Scientist: The target is a Fido domain-containing protein: MRREVDWRHSPALQRGLAGRDGFRSWCEGPVRRRDPMRAERLLAAYALAREDAADQTLLDFALLARWQREVLAATRAPFRVSDAWAKAGRERYGLTPHTRADFDSCLNETTDPDIPLSARAARAYLDVAFFHPFADGNARAALLILVYVLAREDIVLPEVGPLQTTRYADDPAGAADLATLIGVLNRRRR

The starting minibinder has 65 residues: EITFEEFKEIFREIVEETGSFEMLEDLADIFENGPDDEDEYIGLLDDTDDEMTAESIRAFIEELR

Structure prediction before any mutation:
């Protein structure tokens, strides 16, 4: 489980390394080349997330849903009401009476000062990816929450493409590796 | 665009810090077979130079072993 991960050795991150905005560049480059409308929606969601980070808005499901409405060009983005599927039907994301409350609890941990920032961002990404809270666009939501958690602390990664690796929900080593990758990206000069 | 040299700098540090090739192996598979969910990997496959391929990533893994 994700609480079995040893976060003690997660890297510290450096603030104020302003330069290239990796998320924006990813949207304007490869995302736009493949799907211009997806890029526009994602940039709109990112603009909201950056405003929310500047305002230090606490992260909860309602905030994620606000961004997700832009991502999907939808008037509502509720927590899913049925099982969800990914990886061409090979991966199922179940729903129990406790799933929503468990997800809400995980989101509360994104501001825990006892957890290194790189680990908080990695956990947020994985929680969205593996809880699969929305009917659609969960991978985009996972990357958005990651960059949001960092942006609250005045950290902007110069590259986000490498963050898009396949991870399984019960892989504690993979979760720690993601936090390490965030640290490596944070240290890159752009 | 991320160059293959930049990619190697990043993932050499990952392997040094973690002792794991799992991320590199996953990426090589994605470059060869496409992503399991197209929505998850649009950026990296489309934002690399011509030297980054499944073959070159696997050669890099063997170099690091």
């Amino acid at each position: 489980m994700r609480r079995e991960v040893d976060w003690r050795h997660s890297p510290a991150l450096q603030r104020g390394l302003a330069g290239r905005d990796g998320f924006r560049s990813w949207c304007e480059g490869p995302v736009r080349r493949r799907d211009p409308m997806r890029a526009e929606r994602l940039l709109a969601a990112y603009a909201l997330a950056r405003e929310d980070a500047a305002d230090q808005t606490l992260l909860d499901f309602a905030l994620l849903a606000r961004w997700q409405r832009e991502v999907l060009a939808a008037t509502r983005a509720p927590f899913r009401v049925s099982d969800a599927w990914a990886k061409a039907g090979r991966e199922r994301y179940g729903l129990t009476p406790h799933t929503r409350a468990d997800f809400d609890s995980c989101l509360n941990e994104t501001t825990d000062p006892d957890i290194p920032l790189s680990a908080r961002a990695a956990r947020a990404y994985l929680d969205v990816a593996f809880f699969h809270p929305f009917a659609d666009g969960n991978a985009r939501a996972a990357l958005l929450i990651l960059v949001y958690v960092l942006a609250r602390e005045d950290i902007v990664l110069p590259e986000v493409g490498p963050l898009q690796t396949t991870r399984y929900a019960d892989d504690p080593a993979g979760a720690a590796d993601l936090a390490t990758l965030i640290g490596v990206l944070n240290r890159r000069r752009r | 665009e991320i160059t293959f040299e930049e990619f190697k700098e990043i993932f050499r540090e990952i392997v040094e810090e973690t002792g794991s090739f799992e991320m590199l192996e996953d990426l090589a598979d994605i470059f060869e077979n496409g992503p399991d969910d197209e929505d998850e990997y649009i950026g990296l496959l489309d934002d690399t130079d011509d030297e980054m391929t499944a073959e070159s990533i696997r050669a890099f893994i063997e170099e690091l072993r």

Where do they meet?

Colleague: The binder's first two helices cover a largely hydrophobic target patch including Pro162, Leu181, Val184 and Leu185, with Arg187 and Arg188 at its edge. An acidic binder loop reaches target Arg33, Arg34, Arg38, Arg90 and Arg140. Every structure and binding outcome here is predicted, and none is measured.

Scientist: What does E22S do in the binder's second helix?

Colleague: It scores level with the starting design, which remains the parent, our best so far. Glu22 forms a salt bridge with target Arg167 but lies near the like charges of target Asp171 and Asp177. Serine gives up the bridge and hydrogen-bonds to Asp177, so lost attraction and relieved repulsion may cancel.

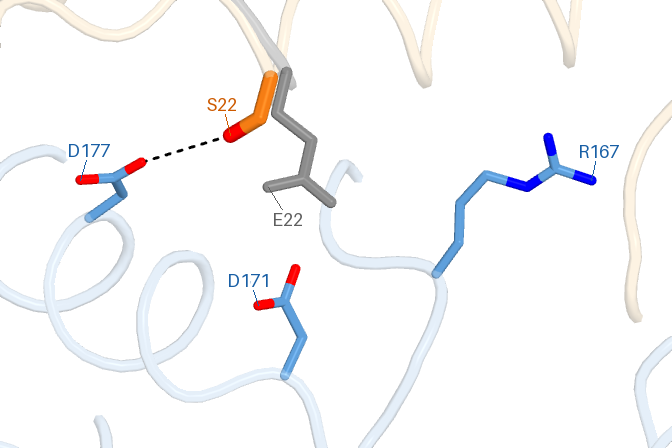
E22S is shown with the old side chain gray, the new one orange, and target Arg167, Asp171 and Asp177 blue. Throughout, dashed lines are the polar contacts of just the one model drawn; the text follows the consensus of the predictions, so the two can differ.

Scientist: And Y41G, in the binder's loop?

Colleague: Predicted affinity is about the same. Tyrosine rests against target Gln164 and hydrogen-bonds to target Thr166, whereas glycine only grazes Gln164. New contacts nearby, including a salt bridge from binder Glu38 to target Arg38, may compensate.

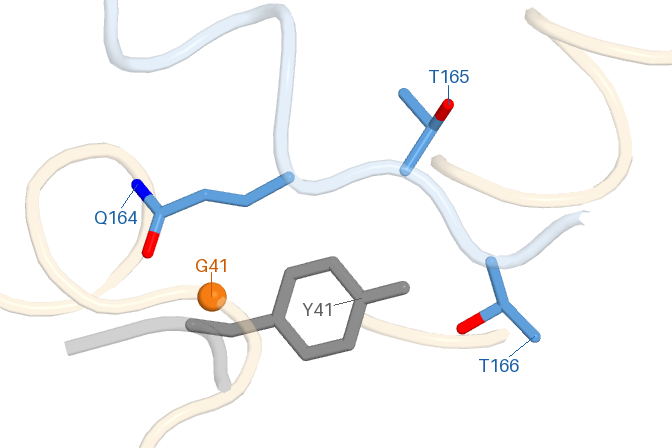
Y41G is shown with target Gln164, Thr165 and Thr166.

Scientist: What about L44E, further along that loop?

Colleague: The design roughly ties with the parent. Leucine's contact with target Gly161 gives way to a salt bridge with target Arg34, and the binder shifts position. Some loop packing disappears too, possibly offsetting the new charge pair.

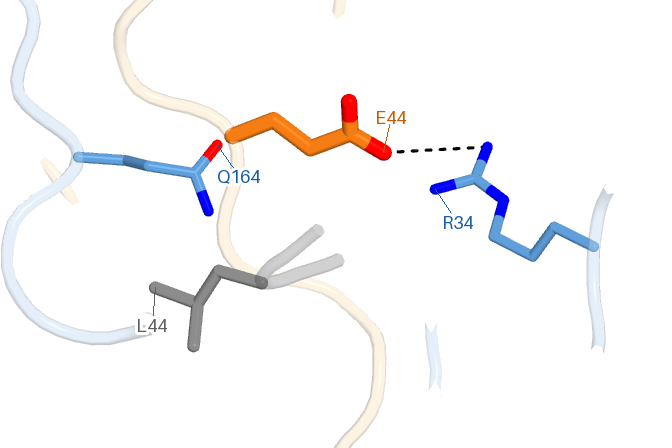
L44E is shown with target Arg34 and Gln164, the old binder overlaid on the new pose.

Scientist: How does E6R + E9W fare in the first helix?

Colleague: Together they leave predicted affinity essentially unchanged. Binder Glu6 and Glu9 pair with target Arg190 and Arg188, respectively. Arg6 instead pairs with target Glu159 and hydrogen-bonds to the Arg188 backbone, while Trp9 lies against Arg188. This looks like an even exchange, though neither substitution is seen alone.

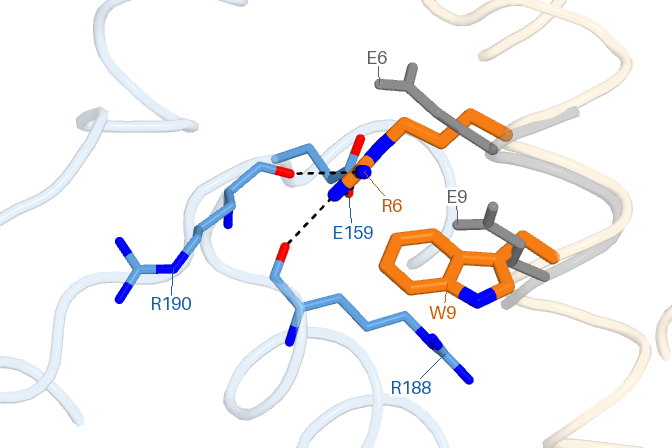
E6R + E9W is shown with target Glu159, Arg188 and Arg190.

Scientist: Back in the loop, what happens with L44A?

Colleague: It scores alongside the parent. The shorter alanine hardly reaches target Gly161, suggesting that leucine's packing there contributes little.

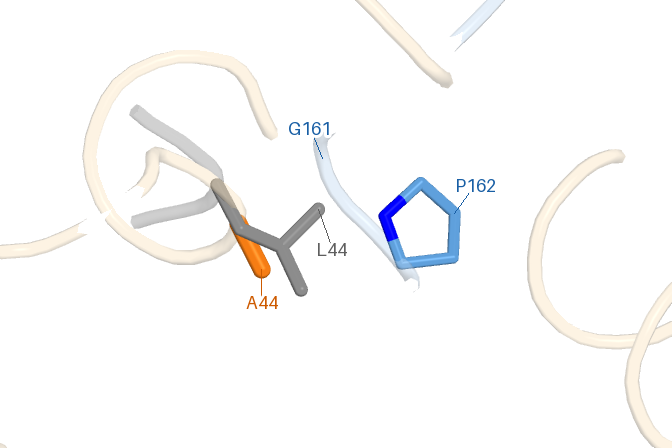
L44A is shown with target Gly161 and Pro162.

Scientist: And Y41H?

Colleague: Predicted affinity holds steady. Histidine trades tyrosine's contacts with target Gln164 and Thr166 for packing and a hydrogen bond with target Arg34. Since glycine is also tolerated, this loop position seems not to need a ring.

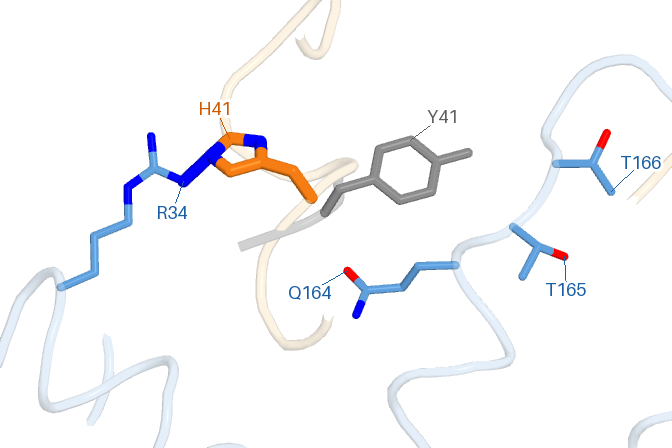
Y41H is shown with target Arg34, Gln164, Thr165 and Thr166.

Scientist: What does F11P do in the first helix?

Colleague: It scores far below the parent. Phe11 sits against target Pro162, but the proline design cannot be placed reliably on the target, so its contacts are unknown. Proline removes the aromatic ring and lacks the backbone hydrogen that helices rely on, so it probably disrupts both packing and helix. The starting design is still the parent.

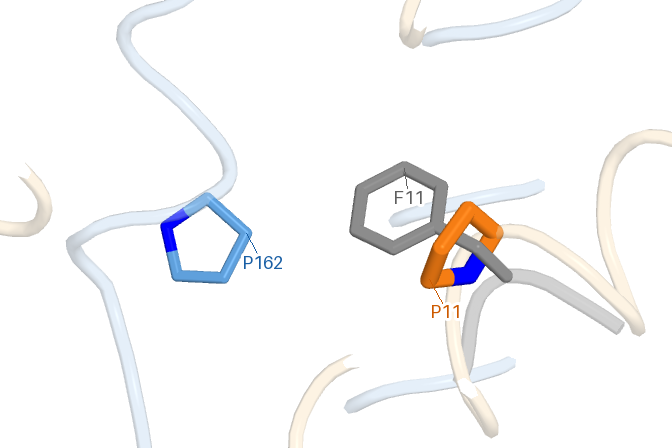
F11P is shown with target Pro162.

Scientist: What about I14V + D26Q, in the first and second helices?

Colleague: Predicted affinity is higher, and this becomes the parent. Valine keeps isoleucine's hydrophobic contacts with target Leu181 and Val184 but loses Thr180. Binder Asp26 only skims target Thr166 and Arg167; glutamine skims those plus Thr165 and Tyr168. These contacts don't clearly explain the gain, and neither substitution can be credited alone.

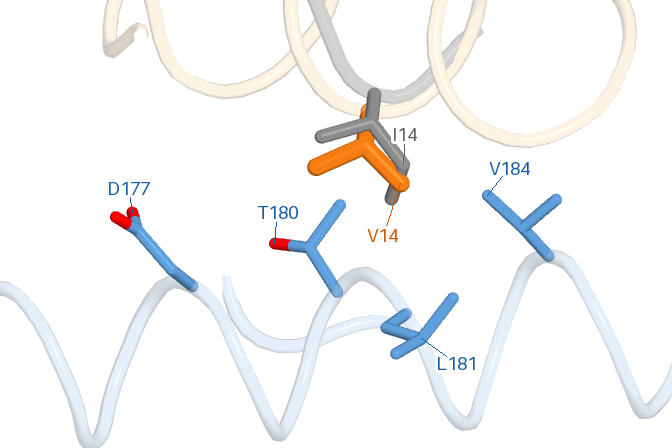
I14V is shown with target Asp177, Thr180, Leu181 and Val184.

Scientist: On that parent, how does E13Y do in the first helix?

Colleague: It scores about the same. Glu13 touches target Val184 and forms a salt bridge with target Arg187. Tyrosine keeps the packing without the bridge, so that charge pair appears dispensable.

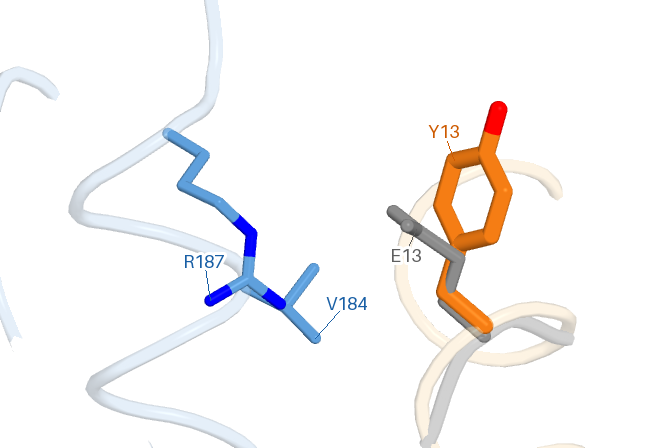
E13Y is shown with target Val184 and Arg187.

Scientist: And E13D, which keeps the charge?

Colleague: Again, predicted affinity hardly moves. The shorter aspartate also retains target Val184 and loses the Arg187 bridge, supporting the same reading. The parent keeps Glu13.

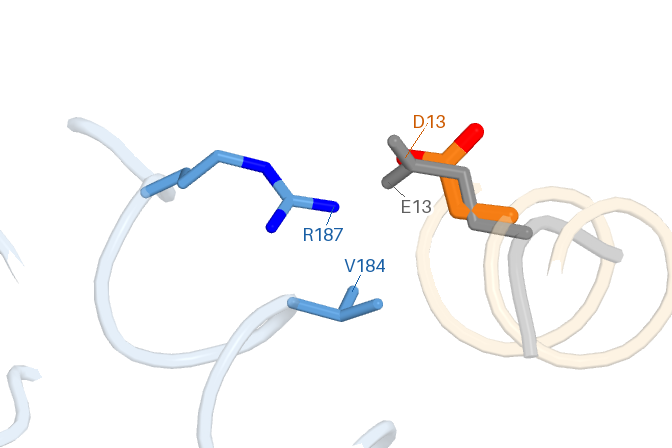
E13D is shown with target Val184 and Arg187.

Scientist: What comes of D46E in the loop?

Colleague: The design is on a par with the parent. Asp46 has a backbone hydrogen bond to target Arg33 and a salt bridge with target Arg34. Glutamate loses both and merely brushes target Pro30, so neither interaction seems essential.

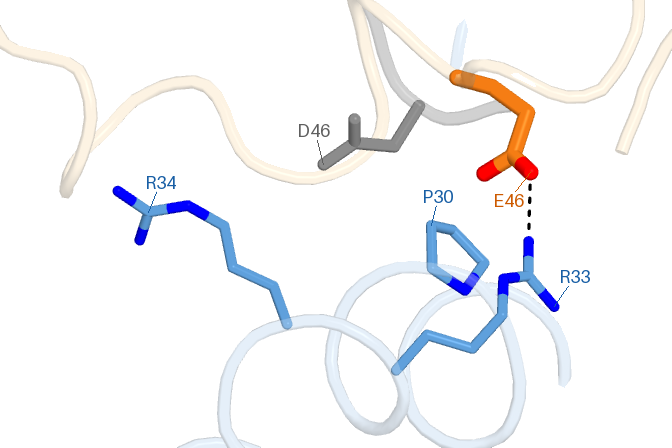
D46E is shown with target Pro30, Arg33 and Arg34.

Scientist: How about F11G in the first helix?

Colleague: Predicted affinity is lower, so Phe11 stays. In this parent its ring contacts target Pro162 and Leu181, while glycine makes no lasting contact. Binder Met23 also loses its packing against target Asp177. Both glycine and proline remove the ring and suit helices poorly, so lost packing and a less stable helix could each contribute.

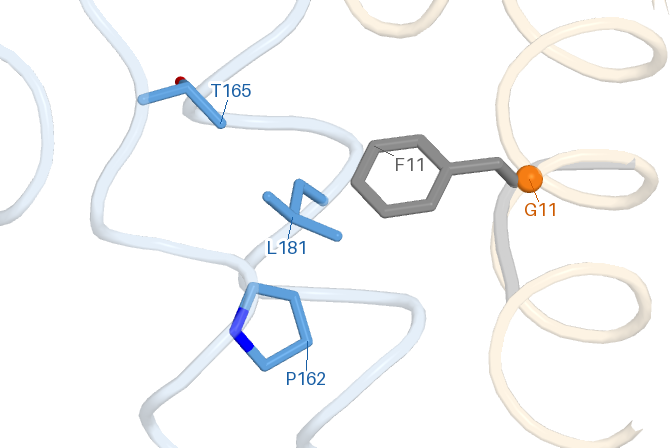
F11G is shown with target Pro162, Thr165 and Leu181.

Scientist: What does L27W do in the second helix?

Colleague: It scores above the parent and is carried forward. Leucine contacts target Thr165, whereas tryptophan lies against target Pro162 and Gln164. Its broad ring plausibly covers more of the surface that binder Phe11 also uses. A new salt bridge between binder Asp36 and target Lys87 may contribute as well.

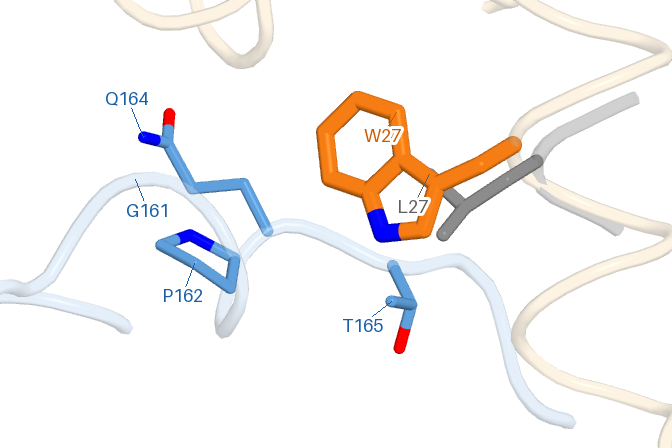
L27W is shown with target Gly161, Pro162, Gln164 and Thr165.

Scientist: And E17Q, in the first helix?

Colleague: There is no real change in predicted affinity, and the parent stands. Glutamine preserves glutamate's packing against target Thr180 but loses the salt bridge to target Arg187. As at binder position 13, an individual bridge to that arginine seems to matter little.

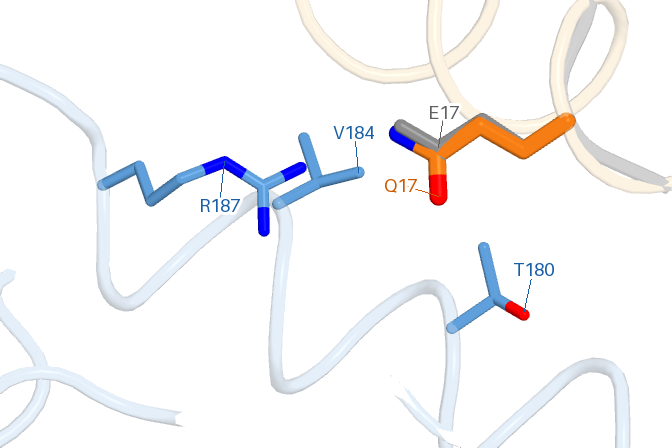
E17Q is shown with target Thr180, Val184 and Arg187.

Scientist: What about E1M, at the binder's amino terminus?

Colleague: This design scores above the parent and replaces it. Glu1 has no persistent target contact, and methionine only just reaches target Arg20. So faint a contact doesn't explain the result.

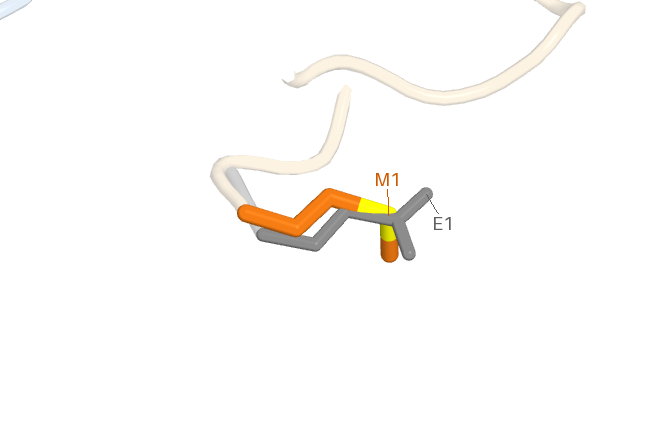
E1M is shown with no target residue close enough to draw.

Scientist: Which design is best overall?

Colleague: The one carrying E1M + I14V + D26Q + L27W. Its predicted affinity is far higher than the starting design's, and its interface is modelled with confidence.

Its sequence is: MITFEEFKEIFREVVEETGSFEMLEQWADIFENGPDDEDEYIGLLDDTDDEMTAESIRAFIEELR

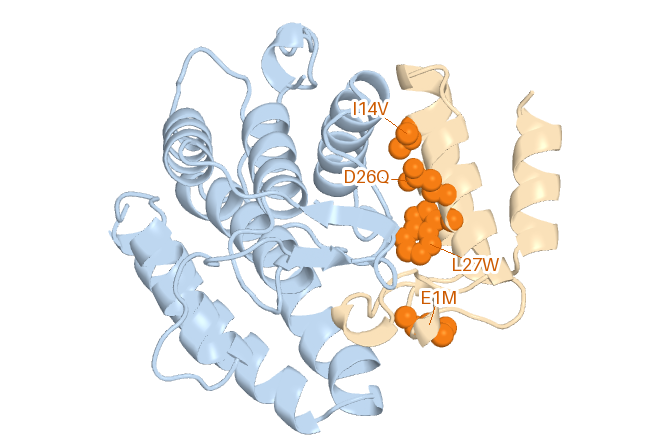
The whole final complex shows the target pale blue, the binder pale orange, and the side chains that differ from the start as orange spheres.

Scientist: So what does this target want from a binder?

Colleague: The predictions favor intact helices presenting hydrophobic side chains. Aromatic rings at binder positions 11 and 27 have the clearest support: both meet target Pro162, and in the best design Trp27 also hydrogen-bonds to its backbone. Binder Val14 and Met23 cover target Leu181, and binder Ile10 meets target Leu185. Binder Gln26, favored only as a pair with Val14, ends up hydrogen-bonding to the target's Thr166 backbone. Methionine is favored over glutamate at binder position 1 for unclear reasons.

Acidic binder residues complement the target's arginines, but the individual salt bridges from positions 13, 17, 22 and 46 appear expendable, and loop positions 41 and 44 accept quite different side chains. What the predictions argue against is replacing binder Phe11 with proline or glycine, which sacrifices its ring and risks weakening the helix.